Designing an antibody Fv against an oxygenase ferredoxin subunit

How does an antibody grip a surface where tryptophan, histidine and proline rings lie among charged side chains? Rings invite close nonpolar contact, while charges are costly to cover without a polar partner. This is the problem posed by a site made mostly of loops on the non-heme iron oxygenase ferredoxin subunit from Chloroflexota.

The target sequence: MKANEFRPAQLKPGQVTRLHVDGEPVAVYNVDGVFFATHDHCTHARGPLSEGRLDGKKIICPWHDSCFDVTDGSVLCGPARKPVKTYQVTVAGEIARVE

The starting antibody: VH: QVQLQESGPGLVKPSETLSLTCTVSGGFGPYRSVFWGWIRQPPGKGLEWIGSISQSGSTNYNPSLKSRVTISVDTSKNQFSLKMNSMTAADTAVYYCARQAGYSLDSGGGYYPVDFYYWGQGTLVTVSS VL: QSALTQPPSVSGAPGQRVAISCTGSSANIRDLVELHWYQQLPRTAPKLLIYGNEPDDSGVPDRFSGSQSGTSASLVITGLQPEDEADYFCQSYDISLNVVVFGTGTKVTVL

Co-folded model of the target and the binder:
Amino acid sequence: MKANEFRPAQLKPGQVTRLHVDGEPVAVYNVDGVFFATHDHCTHARGPLSEGRLDGKKIICPWHDSCFDVTDGSVLCGPARKPVKTYQVTVAGEIARVE
Amino acid sequence: QVQLQESGPGLVKPSETLSLTCTVSGGFGPYRSVFWGWIRQPPGKGLEWIGSISQSGSTNYNPSLKSRVTISVDTSKNQFSLKMNSMTAADTAVYYCARQAGYSLDSGGGYYPVDFYYWGQGTLVTVSS
Amino acid sequence: QSALTQPPSVSGAPGQRVAISCTGSSANIRDLVELHWYQQLPRTAPKLLIYGNEPDDSGVPDRFSGSQSGTSASLVITGLQPEDEADYFCQSYDISLNVVVFGTGTKVTVL
Repeated sequence: MKANEFRPAQLKPGQVTRLHVDGEPVAVYNVDGVFFATHDHCTHARGPLSEGRLDGKKIICPWHDSCFDVTDGSVLCGPARKPVKTYQVTVAGEIARVE
Repeated sequence: QVQLQESGPGLVKPSETLSLTCTVSGGFGPYRSVFWGWIRQPPGKGLEWIGSISQSGSTNYNPSLKSRVTISVDTSKNQFSLKMNSMTAADTAVYYCARQAGYSLDSGGGYYPVDFYYWGQGTLVTVSS
Repeated sequence: QSALTQPPSVSGAPGQRVAISCTGSSANIRDLVELHWYQQLPRTAPKLLIYGNEPDDSGVPDRFSGSQSGTSASLVITGLQPEDEADYFCQSYDISLNVVVFGTGTKVTVL
């Protein structure tokens, strides 16, 4: 299985995992059965979003509590001020791919 | 908004035990990448890390203080605490609690503490007879 | 025991450039462990100012910057302002001893 792929059955609703897209760390979120992906680094201090808390569509960075909407990468709460990059998730059978 | 507040006595007699509690509001956890720390600062002097505790209760202490320090966490109360035995005049300081970021290793090698972002206001503890 | 040594004081006039060094032993602090910088205004708790070698994007003025090479780091303040008068501490982590290390602290005085 490639670095930018994951098994949807292994990522339960409300869970977050981390993978790589072209060498960049990417967080993948299951929001009520729908998968979204953002760059893993918080735009404030590069804290690992995949280690944070997912609350609905909101990911809260574990370091300084910046938070983002995982569906579009927008900042919902500071100290971060810039959005995170988003990625596309394509599910095909037992494998999903992030690009 | 995350807030930390120290509580405990401001005056301790020599040889007695200091007991401080830090109450956290607005973001206690659980996070794998967060530690809870105690730092002290004698008046007019620098910062000295006392120790840190993970969300799971794993502790890490300043070696010069380790023999007389115990840090604990109570996740049901959103609190963590410091006990320091055998206090002396040299232990007079402002005591801070702080929330500490932890850095995760991509290879699955674990976490280690990094920076302190949220600090309590500090509480002066004076050791005098 | 691990140590991070800073000059006790640095001074400058408004608008000047000042630099604060932070130096560790190579045996205690690895090149790969980033240093952080804190500003402490009088009678307040320290505030994280620089994470690693970079100012953050969210409220630290551009005049603050950090750099690190080997076991040495520097905090640089360009265009010094009166409100920059404070104590500054570096902080890192000694992997071999598994301990947090604060620098000895530097008082910046604005003339």

Every structure and outcome here is computed, and none is measured in a lab. Numbering runs sequentially along each chain, without an antibody numbering scheme. Binder residues are marked heavy or light, and unmarked residues belong to the target. Each trial edits the baseline, meaning the best design so far.

1. What does light D56M/S58R do in CDR-L2? Predicted affinity increases, and both edits enter the baseline. Light D56 hydrogen-bonds to H44, whereas methionine lies against H44, H64 and P79, suggesting that a flexible nonpolar chain suits this cluster of rings. Light S58 grazes the target, and its arginine replacement finds no lasting contact. The binder also shifts, and this trial cannot divide the credit between the edits.

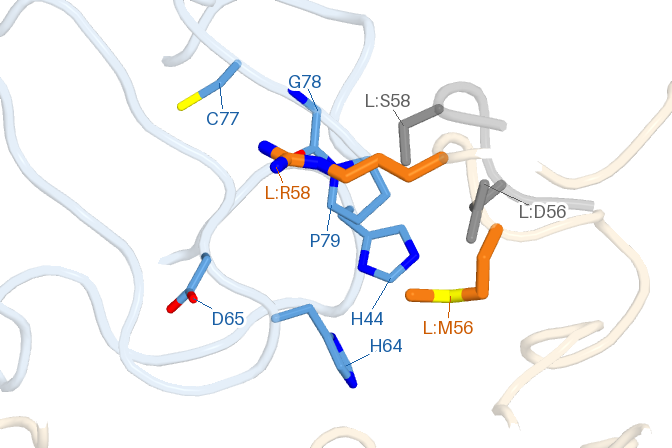
Light D56M/S58R near H44, H64 and P79, with the old binder laid onto the new pose, old side chains in gray, new ones in orange and target residues in blue. Each close-up shows one of several predicted models, with close polar atoms joined by dashes; the text counts only contacts that most of the models share.

2. How does heavy F28L/S33D fare in CDR-H1? It is a far poorer predicted binder, so the baseline stands. Heavy F28 has no stable contact, but heavy S33 nestles against P48 and E51 and hydrogen-bonds to E51 and W63. The edited antibody cannot be placed with confidence. Aspartate beside E51 plausibly brings charge repulsion, although losing the phenylalanine could also disturb the loop.

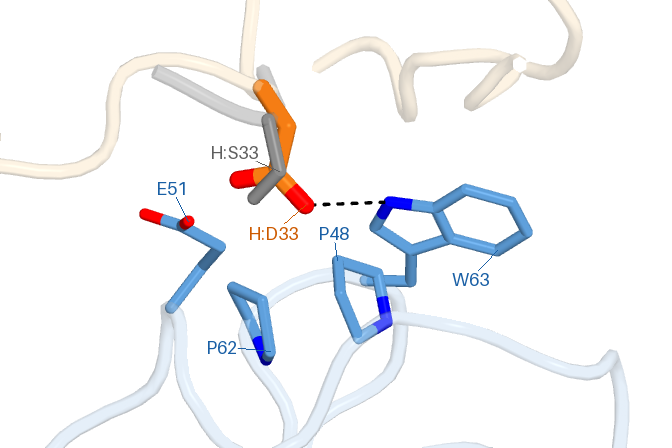
Heavy S33D with P48, E51, P62 and W63.

3. What follows from heavy Y103D with light D57Y? Predicted affinity is essentially unchanged, and neither edit is kept. Both original residues only brush the target, while heavy D103 rests on W63 and light Y57 on P79 and R81. Elsewhere, heavy R99 loses a hydrogen bond to the W63 backbone and heavy Y112 loses its packing on W63, so gains and losses may cancel.

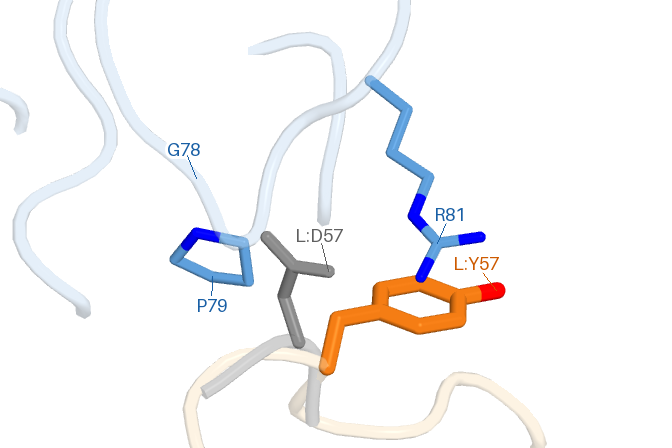
Light D57Y with G78, P79 and R81.

4. What happens to CDR-H3 with heavy A101L/Y118A? The calculation strongly disfavors the pair, and it is dropped. In the baseline, heavy A101 sits against W63, and heavy Y118 touches and hydrogen-bonds to D65. No reliable arrangement emerges after the edits. Leucine may be too bulky beside W63, but its effect cannot be separated from the loss of the tyrosine.

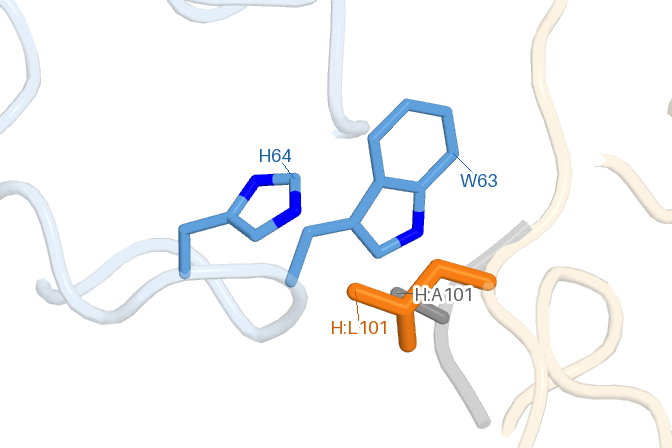
Heavy A101L with W63 and H64.

5. And heavy A101P on its own? The modelled interaction gets stronger, and proline joins the baseline. Like alanine, it rests on W63, but the binder shifts: heavy S33 now packs against W63, and heavy R32 gains a backbone hydrogen bond to E51, while some other contacts lapse. Proline's compact ring restricts the backbone, which may hold the loop in a shape suited to the tryptophan.

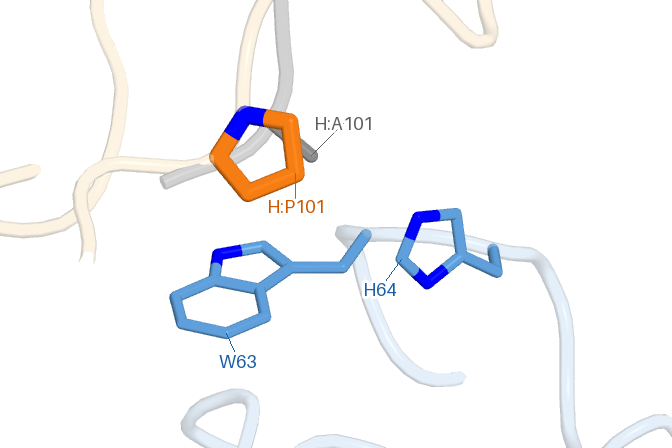
Heavy A101P with W63 and H64.

6. What if light R58S restores the original serine? Predicted affinity decreases, so arginine stays. The arginine has no persistent contact and the serine only skims R81, which does little to explain the result. The binder does move, losing the bond from heavy R32 to E51 and the packing of light Y51 on H44, so the arginine's contribution may be indirect.

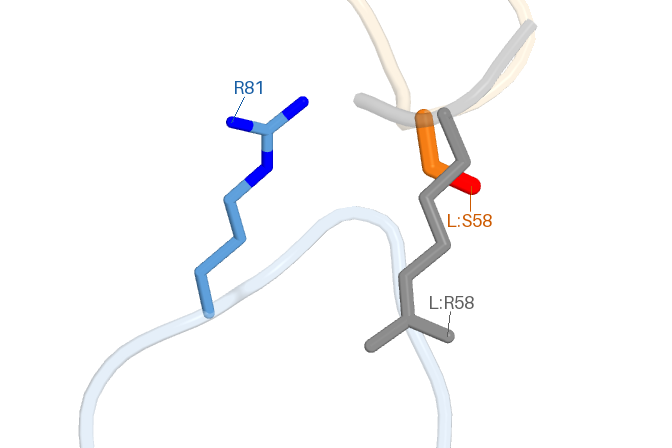
Light R58S near R81, with the old binder laid onto the new pose.

7. Where does heavy Y31I/G109D with light N98G lead? The design is superior by the score, and all three edits carry forward. Heavy I31 leans on E51 just as the tyrosine does. Heavy position 109 in CDR-H3 and light position 98 in CDR-L3 have no lasting target contact before or after. The contacts neither explain the gain nor single out an edit.

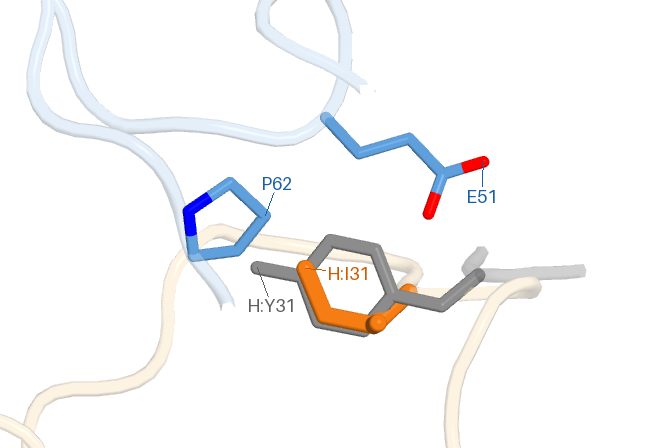
Heavy Y31I with E51 and P62.

8. How does CDR-H3 take heavy P101G/G102A? The modelled interaction gets weaker, and the baseline holds. Glycine at heavy 101 keeps only a glancing contact with W63. Alanine at heavy 102 packs against that ring more fully than the glycine it replaces, but heavy Y103 loses its own packing there. The added methyl group may be too little to replace proline's surface and stiffness.

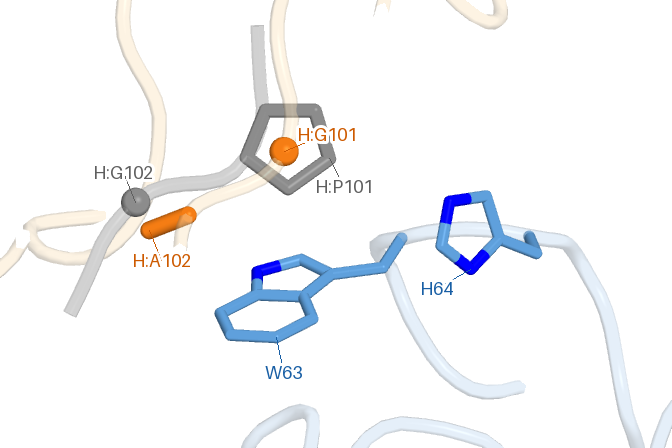
Heavy P101G/G102A with W63 and H64.

9. What comes of lengthening an acid with heavy D106E? The calculation has no clear preference, and aspartate remains. Neither side chain at this CDR-H3 position holds a target contact in this comparison, and the charge is the same, which fits the lack of change.

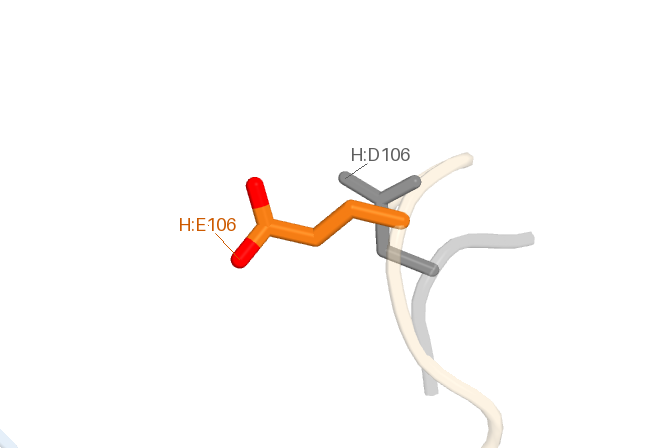
Heavy D106E, with no target residue close enough to draw.

10. What about heavy R32Q/Y118V? This is a better predicted binder and becomes the baseline. Heavy R32 lies near the similarly charged R18, and glutamine removes that pairing while keeping the backbone hydrogen bond to E51. Valine gives up the tyrosine's bond to D65, but heavy Y117 gains one to the H64 backbone, and heavy P101 now reaches H64. Relief of repulsion, a resettled CDR-H3 or both could be responsible.

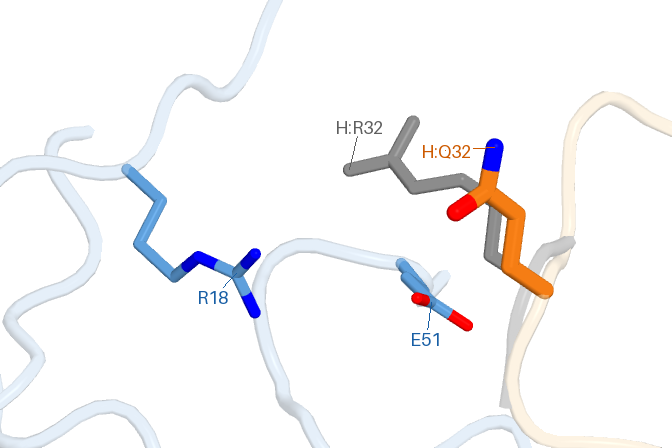
Heavy R32Q with R18 and E51.

11. How does CDR-H1 respond to heavy I31V/S33N/V34I? Predicted affinity decreases sharply, and the edits are discarded. Heavy V31 keeps the E51 contact and adds P62, while heavy position 34 stays marginal. Heavy N33, however, only grazes E51 and W63, losing serine's hydrogen bonds and its packing on P48 and W63. The spot probably calls for a very small polar residue, though that edit is not isolated.

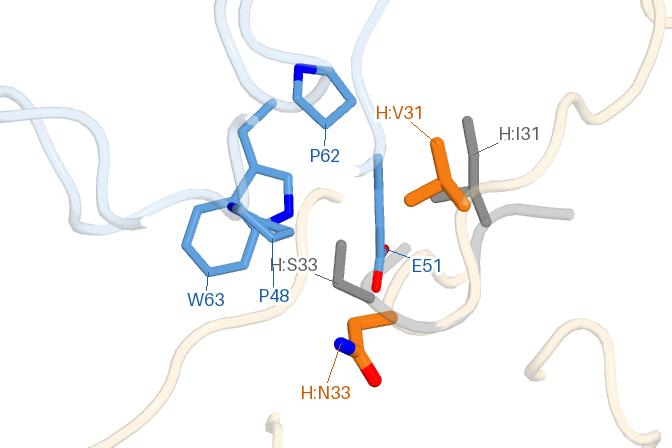
Heavy I31V/S33N with P48, E51, P62 and W63.

12. What is the effect of light P55K in CDR-L2? It is inferior by the score, so proline is retained. Proline brushes R81, and lysine makes similarly faint contact with P79 and R81. A positive charge near R81 or a looser loop could account for the decline, but the contacts do not settle it.

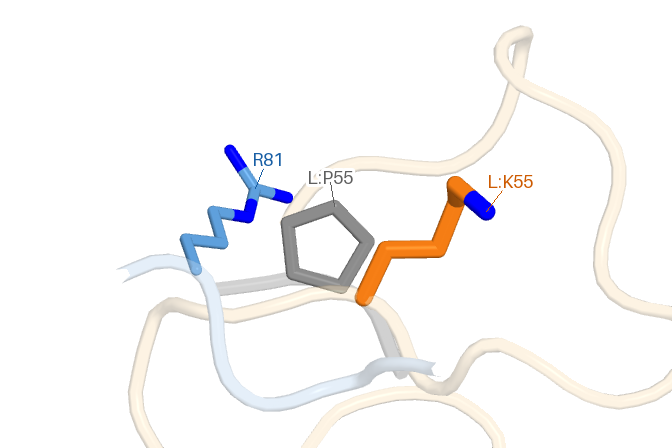
Light P55K with R81.

13. What happens when heavy Y103G accompanies light M56D? The modelled interaction gets much weaker, and the baseline is unchanged. Heavy position 103 is at the fringe of W63 either way. Light M56 lies against H64 and P79, whereas aspartate hardly reaches H44 and P79. Heavy Y117 also lets go of D65, which pairs with heavy R99 instead. Lost nonpolar packing is a plausible cause, though glycine may also loosen CDR-H3.

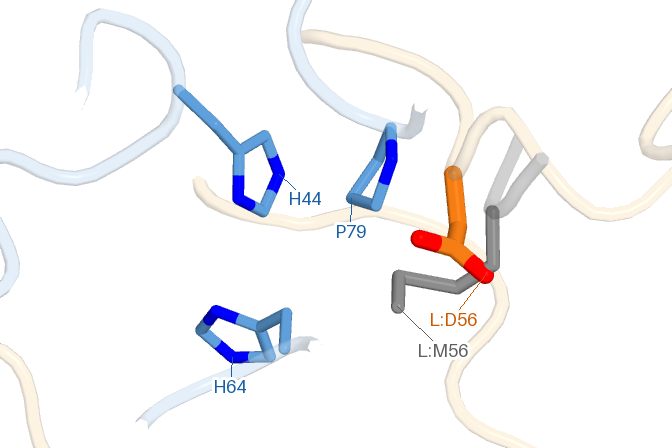
Light M56D with H44, H64 and P79.

14. And when light M56D comes with heavy P101G? The calculation heavily disfavors this pair, and neither edit is adopted. Proline's packing on W63 and H64 dwindles to a light touch, and aspartate keeps none of methionine's contacts. Heavy Q32 also loses its bond to E51. A salt bridge again forms between heavy R99 and D65, apparently too little to make up for uncovering the rings.

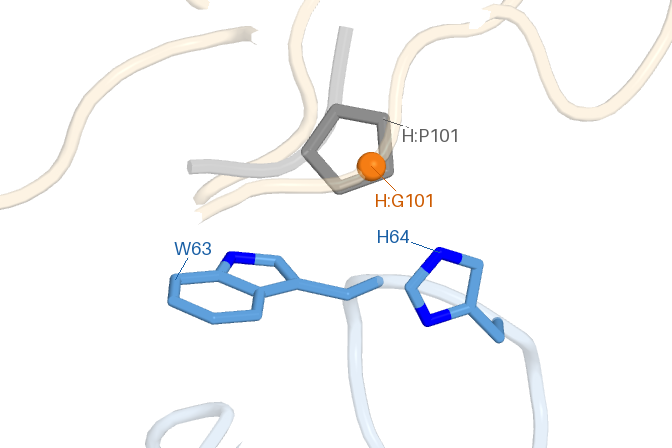
Heavy P101G with W63 and H64.

15. What does heavy D115S with light Y51M bring? The result is a much poorer predicted binder, and the baseline stays. Heavy D115 in CDR-H3 hydrogen-bonds to H64, which serine scarcely touches. Light Y51, a framework residue, spans H44, A45 and H64, while methionine keeps the histidines but misses A45. Either the lost bond or the lost aromatic surface could matter.

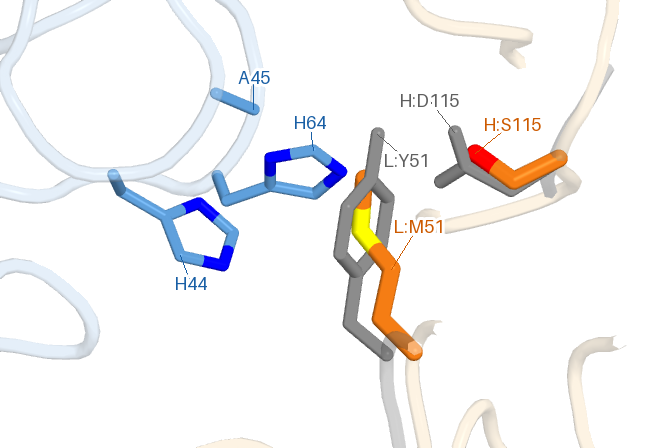
Heavy D115S and light Y51M with H44, A45 and H64.

The best design overall comes from trial 10 and carries heavy Y31I/R32Q/A101P/G109D/Y118V and light D56M/S58R/N98G. It is a far better predicted binder than the starting antibody, and its interface is modelled with confidence.

Its sequence: VH: QVQLQESGPGLVKPSETLSLTCTVSGGFGPIQSVFWGWIRQPPGKGLEWIGSISQSGSTNYNPSLKSRVTISVDTSKNQFSLKMNSMTAADTAVYYCARQPGYSLDSGDGYYPVDFYVWGQGTLVTVSS VL: QSALTQPPSVSGAPGQRVAISCTGSSANIRDLVELHWYQQLPRTAPKLLIYGNEPMDRGVPDRFSGSQSGTSASLVITGLQPEDEADYFCQSYDISLGVVVFGTGTKVTVL

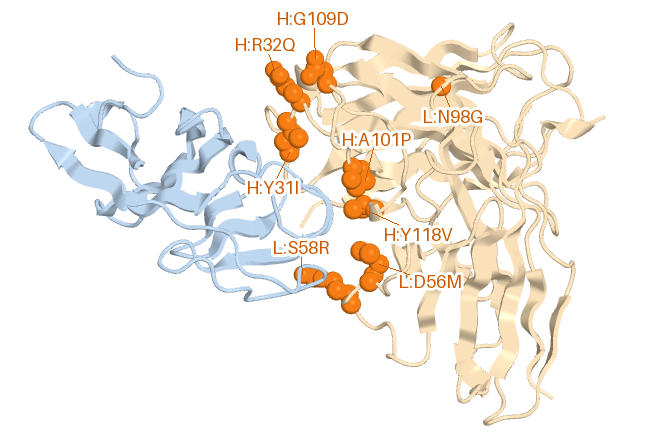
The whole final complex, with the target in pale blue, the binder in pale orange and side chains that differ from the start as orange spheres.

So what does this target want from a binder? The predictions favor fitted nonpolar cover for its rings: proline at heavy 101 against W63 and H64, methionine at light 56 against H64 and P79, and tyrosine at light 51 across H44, A45 and H64. Of these, only the proline is tested by a single edit. They also favor proline at light 55 and arginine at light 58, despite little direct contact.

Around that packing, the favored design places polar groups closely. A small serine at heavy 33 bonds to E51 and W63, a neutral glutamine at heavy 32 keeps a backbone bond to E51, aspartate at heavy 115 meets H64, and tyrosine at heavy 117 links H64 and D65. Heavy R99 bonds to the P62 backbone, and heavy D106 pairs with R46, although that contact is absent from some earlier models.

The predictions disfavor designs with aspartate or asparagine at heavy 33, glycine or leucine at heavy 101, lysine at light 55 or aspartate at light 56, as well as the joint loss of heavy D115 and light Y51. Most of these warnings come from combined edits, so they apply most firmly to the combinations tried.